Edits to a minibinder for a LuxR-related regulator

The starting design was a 63-residue helical minibinder set against a LuxR C-terminal-related transcriptional regulator from Streptosporangiales. All structures and effects described here were computed, with outcomes judged at the predicted interface, and none was measured.

Target: MNNRPTVAVVDRCSLYAQSVAAWLRQLGLAATGHHDVSDGVDWNGYDVVVMNVAYPGSAGLVARLAASGGPATIVVGSGERHESVVRCLQAGAAGFVSATESIDSLAAAITETARRGSLGGRRLTSRQTQVLALIAAGRSNREIAVRLGIRLHTVKNHVHAILEKLEAGSRAEAAARFVGAAGLARTAAWSHR

Starting binder: MYDWLIDFLKRVEKRVFLNKKAIKEIKKLIKKIENGDTSEFEGMSPDEIEYKALTEILKKFFS

In silico complex, binder last:
């Protein structure tokens, strides 16, 4: 059984992404560098995403991964980009590491983040991700049941599990957080046009 | 009522890995809220309150 955390390193600078991934591999992590995620990445292959806060649309990516039950995200940043770090934390990032930290410190943060995700069962299932998106679109549980071809009480069970995994106190809170995260992602995209 | 904010801050505390200054600021803010010192949040949406709180925490992190 391989217990080695799988890590995506996301940075627009290919040399940086590949170099950080190589160092993490020397420390025993299964790390892969990604300088461009626009063509889609199979995020389910990863336990943790390490992402430079400067990556275009970073808060939006964090929001999508958090909302879909994807890998936990650690954001790397500096004080110059503190607003972007705040937006990533609001979007559901699992944590952040200063850009001035050592690779050993980053590896330790990755390992702890992967451990917490494994123990907590925090990932939404693919079905739960679909349900959350429909909640955020304003669909009732009955509409969700019809649209997904499942029974109403199954939807209710999914909603309960989603609220628990997101630590949301209500359906409305979960929807507001999902919509708010999508708004931040669109705002960040505008800033880079 | 701001119990949801205390819960949010406790989750952030568990996420912040490497900086005791930020953790101390989180604990200070939680205590402030527990003592009823919340007038600065009046009229703000939950998103605005989270942004304000996280900004103060990160200022300590990067200080």
């Amino acid at each position: 059984m391989n217990n080695r955390p799988t890590v995506a390193v996301v940075d627009r600078c290919s040399l940086y992404a590949q170099s950080v991934a190589a160092w993490l591999r020397q420390l025993g992590l299964a790390a892969t560098g990604h300088h461009d995620v626009s063509d889609g990445v199979d995020w389910n292959g990863y336990d943790v995403v390490v992402m430079n806060v400067a990556y275009p649309g970073s808060a939006g990516l964090v929001a999508r991964l958090a909302a879909s039950g994807g890998p936990a995200t650690i954001v790397v940043g500096s004080g110059e980009r503190h607003e972007s770090v705040v937006r990533c934390l609001q979007a559901g990032a699992a944590g952040f590491v200063s850009a001035t930290e050592s690779i050993d410190s980053l590896a330790a943060a990755i390992t702890e983040t992967a451990r917490r995700g494994s123990l907590g069962g925090r990932r939404l299932t693919s079905r739960q991700t679909q349900v959350l998106a429909l909640i955020a679109a304003g669909r009732s549980n009955r509409e969700i049941a019809v649209r997904l071809g499942i029974r109403l009480h199954t939807v209710k069970n999914h909603v309960h599990a989603i609220l628990e995994k997101l630590e949301a106190g209500s359906r409305a809170e979960a929807a507001a957080r999902f919509v708010g995260a999508a708004g931040l992602a669109r705002t960040a995209a505008w800033s880079h046009r | 009522m701001y119990d949801w904010l205390i819960d949010f801050l406790k989750r952030v505390e568990k996420r912040v890995f490497l900086n005791k200054k930020a953790i101390k600021e989180i604990k200070k803010l939680i205590k402030k809220i527990e003592n009823g010192d919340t007038s600065e949040f009046e009229g703000m949406s939950p998103d605005e309150i989270e942004y304000k709180a996280l900004t103060e925490i990160l200022k300590k992190f990067f200080s």

The binder's third helix lay along a target helix, with Leu54 and Leu58 against target Val86 and Leu89, and Phe61 and Phe62 reaching target Phe96. Binder Asp47 formed a salt bridge with target Arg87, and Tyr51 hydrogen-bonded to target Glu83. From the first helix, Lys14 bonded through backbone to target Arg116 and Arg15 to the backbone of target Ala93, while Leu18 in the following loop touched target Val97 and Glu101.

The first round, Leu18→Gln/Tyr51→Thr/Leu58→Phe, was predicted to stabilize the complex and became the incumbent. Gln18 gave up the leucine's contacts, and Thr51 traded target Glu83, Val86 and Arg87 for a hydrogen bond to Gln90. Phe58 met the same target residues as the leucine, Val85, Val86, Leu89 and Phe96, perhaps filling that hydrophobic patch better. Binder Phe17 also settled against target Ile74 and Val97, and Arg15 gained a backbone-to-backbone hydrogen bond with Phe96. No single edit could take the credit.

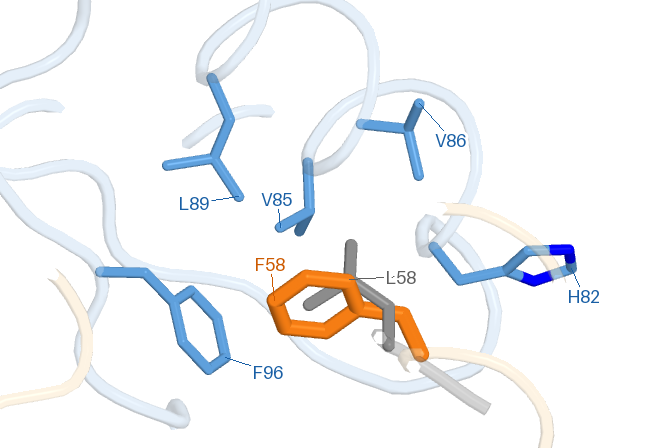
Binder Leu58→Phe near target Val85, Val86, Leu89 and Phe96, with the old side chain gray, the new one orange and target residues blue. Only one of the repeated predictions is pictured each time, with dashes for its possible hydrogen bonds; the discussion ignores those that don't recur across predictions.

Val16→Thr/Phe58→Leu came next, and was predicted to destabilize the complex greatly. Thr16 drew closer to target Phe96, but Leu58 missed Leu89, binder Phe62 slid off Phe96, and binder Asn19 lost its hydrogen bond to Glu101. The smaller leucine may have underfilled the patch, though the threonine could share the blame.

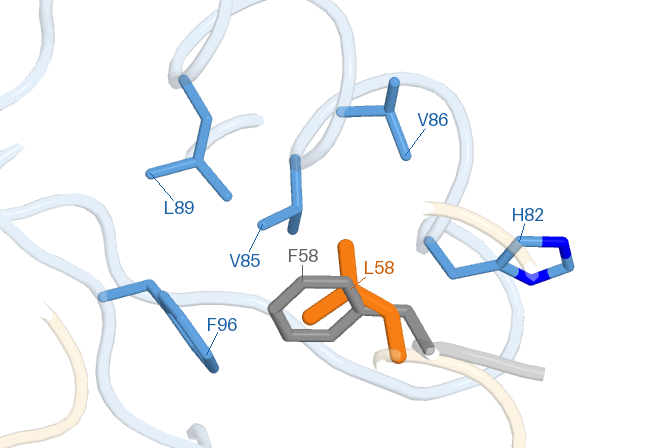
Binder Phe58→Leu beside target Val85, Val86, Leu89 and Phe96.

For Phe17→Asp/Thr55→Ser/Phe62→Lys, the prediction was a severe destabilization. The binder could not be placed reliably, so only the old contacts were informative. Phe17 had occupied a largely nonpolar site including target Ile74, Gly95, Val97 and Ala109, and Phe62 had covered target Gly77 to Gly79, His82 and Phe96. Charged side chains probably suited neither surface. Thr55 had only grazed the target.

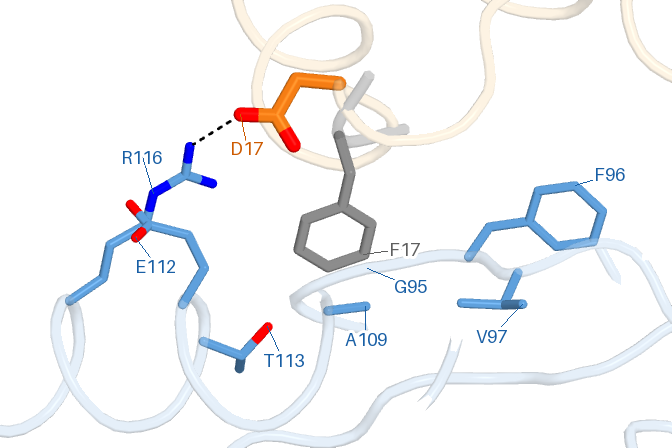
Binder Phe17→Asp with target Gly95, Val97, Ala109 and Glu112.

Phe17→Tyr/Asn19→Ser/Phe58→Leu was also predicted to destabilize the complex heavily, and left the binding mode uncertain. It added a hydroxyl to the ring lying by target Ile74, shortened the side chain that bonded to Glu101, and shrank the one covering Leu89. Any of these might have mattered.

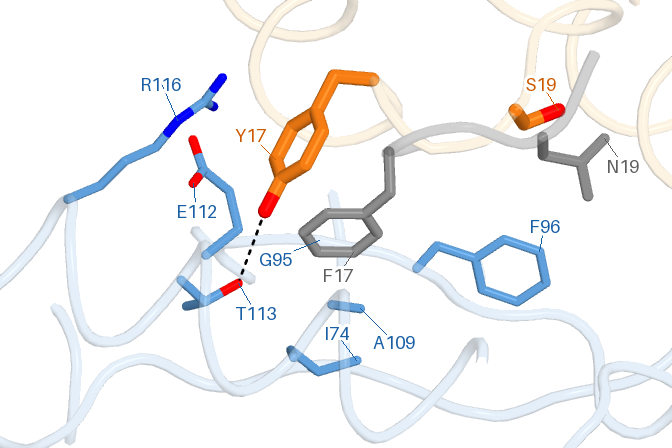
Binder Phe17→Tyr/Asn19→Ser near target Ile74, Gly95, Ala109 and Glu112.

In the fifth round, Glu50→Tyr/Thr55→Val/Phe61→Ile brought a large predicted destabilization. The binder shifted on the target. Val55 now rested on target Val86 and Tyr50 merely brushed Gln90, Ser170 and Glu173, while Ile61 held nothing steadily where the phenylalanine had met Phe96 and Ser98. Losing the ring's reach was a plausible cause.

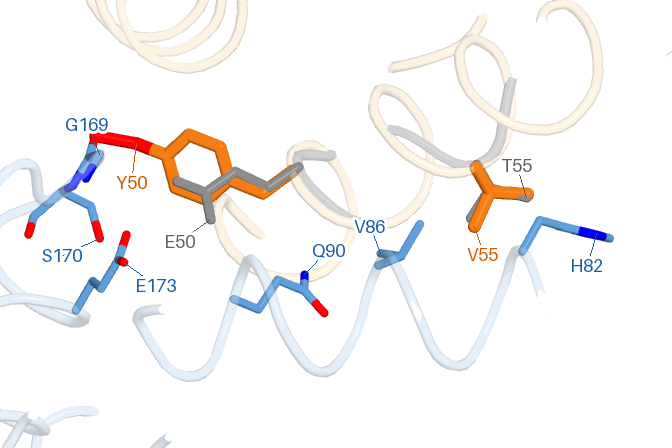
Binder Glu50→Tyr/Thr55→Val near target Val86, Gln90, Ser170 and Glu173, with the old binder laid onto the new pose.

Arg15→His, by itself, was predicted to destabilize the complex sharply. No dependable arrangement emerged. The arginine had lain across target Ala94 and hydrogen-bonded to the backbone of Leu89 and Ala93. Its long, flexible side chain ends in hydrogen-bond donors well suited to backbone carbonyls, which a short histidine presumably could not reach.

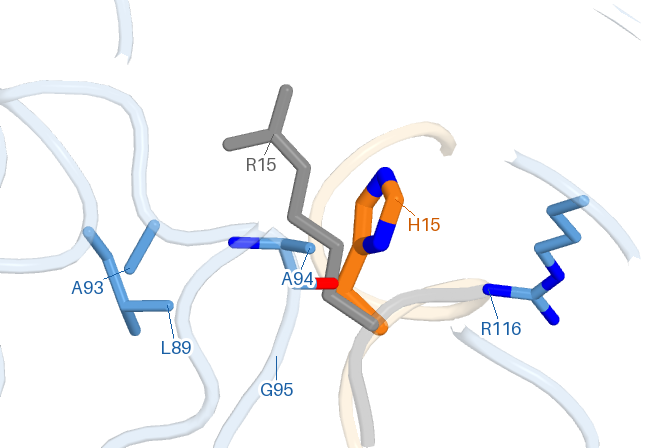
Binder Arg15→His beside target Leu89, Ala93 and Ala94.

Thr51→Tyr, a return to the starting residue, was predicted to stabilize the complex and was carried forward. Where the threonine had only bonded to target Gln90, the tyrosine spread across Val86, Arg87 and Gln90 and hydrogen-bonded to Glu83. A broad ring with a polar tip seemed to suit this mixed helical face. The first round had therefore probably gained in spite of its threonine.

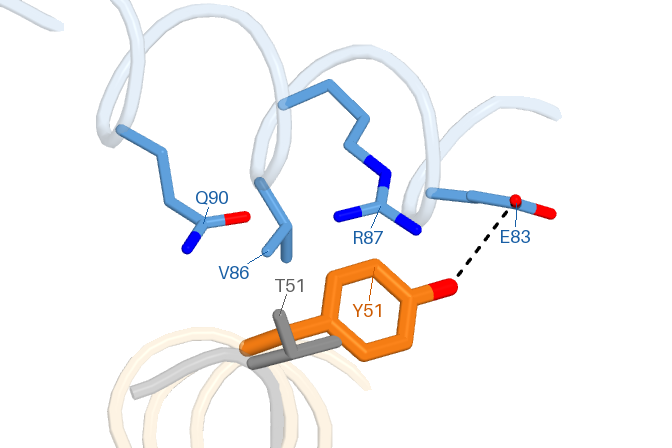
Binder Thr51→Tyr with target Glu83, Val86, Arg87 and Gln90.

With Tyr51→Asp, the complex was predicted to be strongly destabilized. The aspartate made only glancing contact with target Val86 and Gln90, and binder Asp47 lost its backbone hydrogen bond to Gln90. The short side chain covered little of the helix, and its charge may have sat badly near target Glu83.

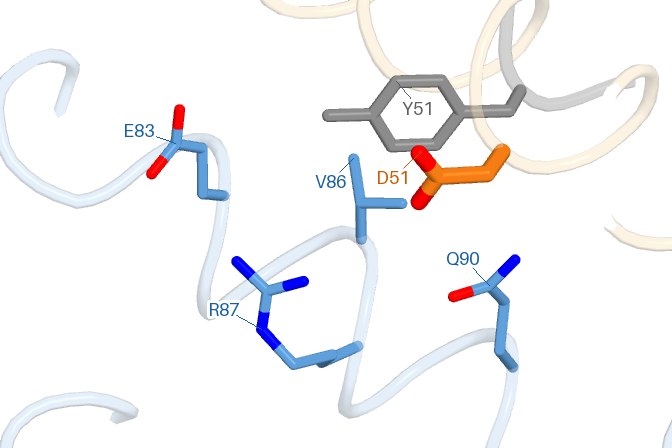
Binder Tyr51→Asp with target Glu83, Val86, Arg87 and Gln90.

The ninth round tried Phe17→His, and the predicted destabilization was large. The variant had no trustworthy placement. Histidine is aromatic too, but smaller and more polar, so it was probably a poor substitute against target Ile74, Val97 and Ala109.

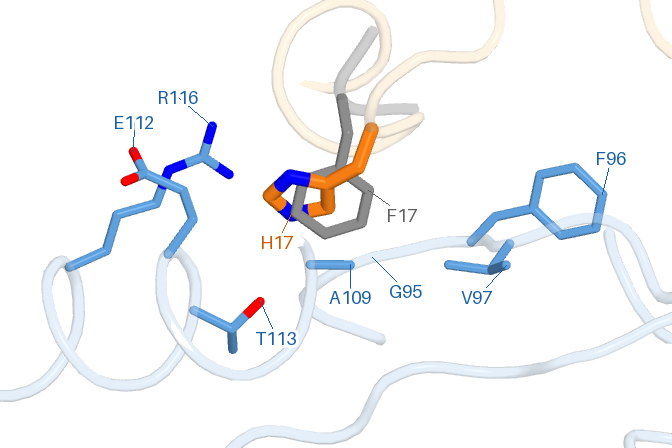
Binder Phe17→His near target Val97, Ala109 and Glu112, with the variant laid onto the earlier design's pose.

Phe17→His/Lys60→Tyr/Phe61→Asn was likewise predicted to destabilize the complex severely, again without a settled position on the target. Lys60 had made no lasting contact, whereas Phe61 had lain against target Phe96 and Ser98. Since the histidine alone had been so costly, little could be learned about the other edits.

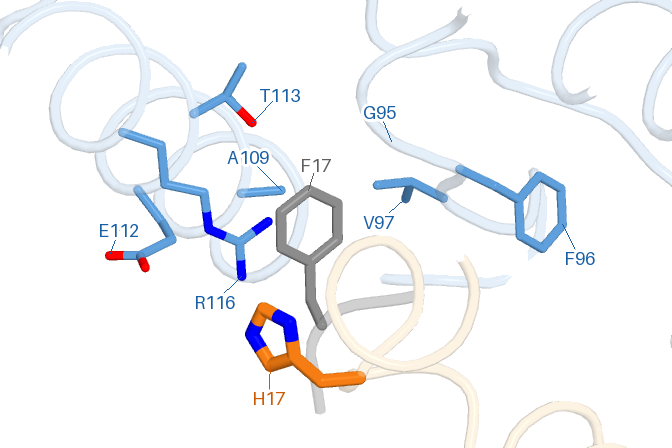
Binder Phe17→His near target Gly95, Val97 and Ala109, with the variant laid onto the earlier design's pose.

A major destabilization was predicted for Arg15→Tyr/Glu50→Lys/Phe62→Ile. Where this binder would sit was unclear. The edits removed the arginine that bonded to target Ala93, reversed a charge beside Gln90, and replaced the flat ring over Ser78, Gly79, His82 and Phe96 with a branched side chain. Given the earlier histidine result, losing Arg15 may have been enough.

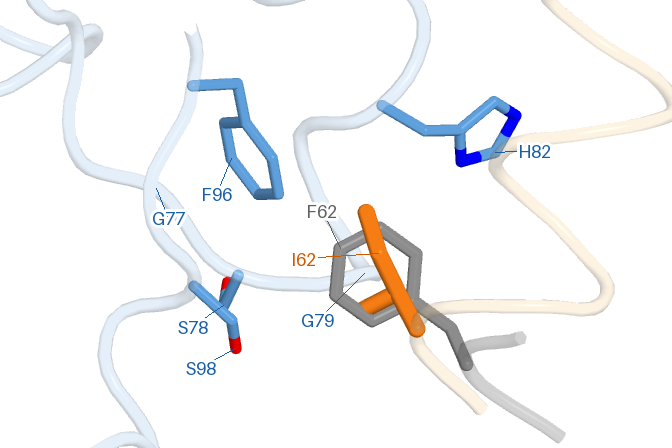
Binder Phe62→Ile with target Ser78, Gly79, His82 and Phe96.

Phe17→Tyr, now tested alone, was predicted to destabilize the complex by a wide margin. The ring kept target Gly95, Val97 and Ala109 and gained a hydrogen bond to Thr113, but lost Ile74 and Glu112. Accommodating the hydroxyl apparently drew it away from part of its site, and the new bond did not compensate.

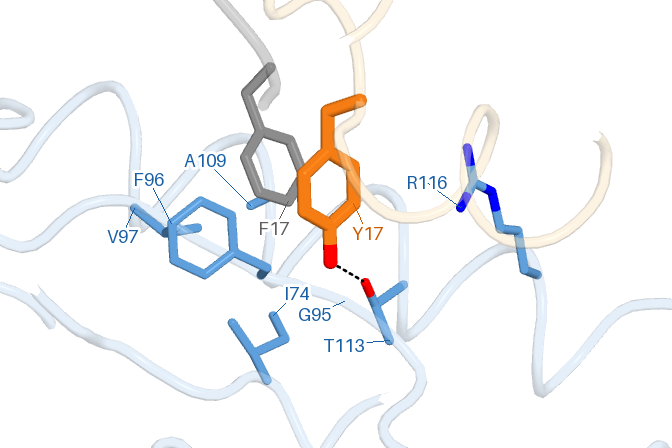
Binder Phe17→Tyr beside target Ile74, Val97, Ala109 and Thr113.

Met1→Ser/Asp47→Lys was predicted to stabilize the complex and became the new incumbent. Neither residue at position 1 held the target, and Lys47 kept the aspartate's backbone hydrogen bond to target Gln90. The starting salt bridge with Arg87 had already lapsed, so reversing the charge broke no ion pair with the target. Binder Glu50 gained a hydrogen bond to Gln90, but the contacts otherwise left the improvement unexplained.

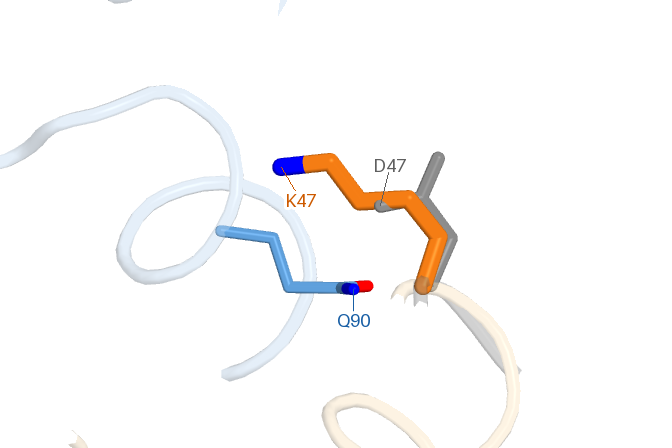
Binder Asp47→Lys beside target Gln90.

Under Phe17→Ala/Leu54→Val, the complex was predicted to be greatly destabilized. The binder could not be positioned with any certainty. Alanine would leave the site by target Ile74 and Val97 mostly empty, and valine would reach less far toward Val86. Earlier rounds made the missing ring the likelier culprit.

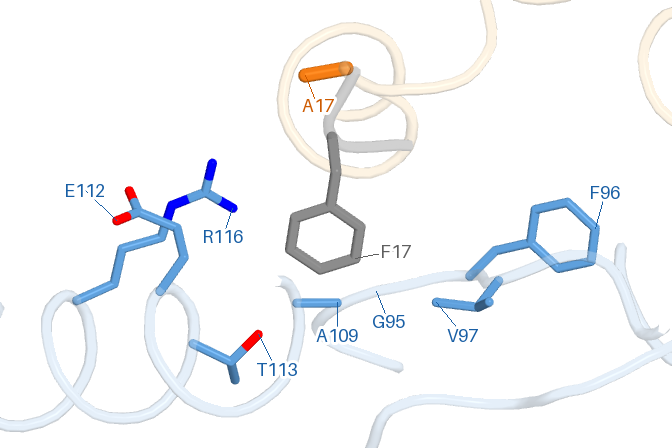
Binder Phe17→Ala near target Gly95, Val97 and Ala109, with the variant laid onto the earlier design's pose.

Tyr51→His/Leu54→Tyr was predicted to destabilize the complex, though less drastically. His51 hydrogen-bonded to target Gln90 but no longer covered Val86 and Arg87. Tyr54 added Leu89 to the leucine's contact with Val86, while binder Arg15 lost its bond to the Ala93 backbone. Either loss could have outweighed the gains.

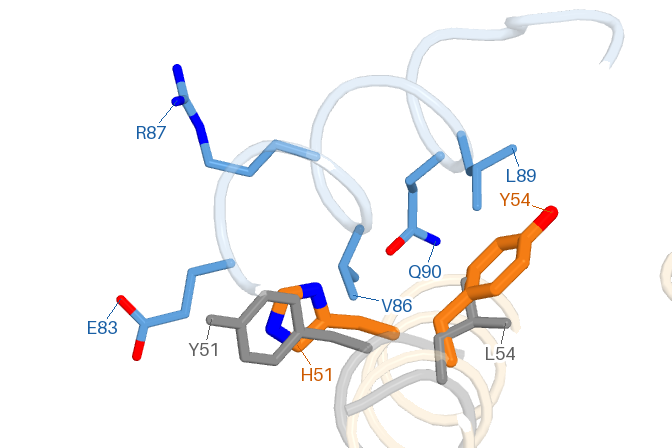
Binder Tyr51→His/Leu54→Tyr with target Val86, Arg87, Leu89 and Gln90.

The best design overall came from the thirteenth round and differed from the start by Met1→Ser/Leu18→Gln/Asp47→Lys/Leu58→Phe. It was predicted to form a far more stable complex than the starting design, with a confidently modelled interface.

Final binder: SYDWLIDFLKRVEKRVFQNKKAIKEIKKLIKKIENGDTSEFEGMSPKEIEYKALTEIFKKFFS

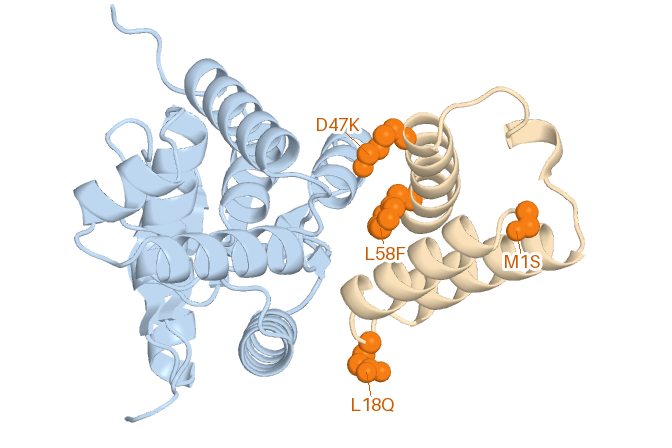
The whole final complex, with the target pale blue, the binder pale orange and side chains that differ from the start as orange spheres.

Against this target, the predictions favor phenylalanine at binder position 17, in the site around target Ile74, Val97 and Ala109; arginine at 15, reaching the target's Ala93 backbone; and tyrosine at 51, across target Val86, Arg87 and Gln90. Single edits support each of these. With evidence only from combined edits, they also favor phenylalanines at 58, 61 and 62 around target Phe96, leucine at 54 against Val86, and keeping Asn19 for target Glu101 and Glu50 and Lys47 beside Gln90. They argue against shrinking the rings, putting charges in their place, or trading nonpolar contact for a hydrogen bond, even through a single added hydroxyl at position 17.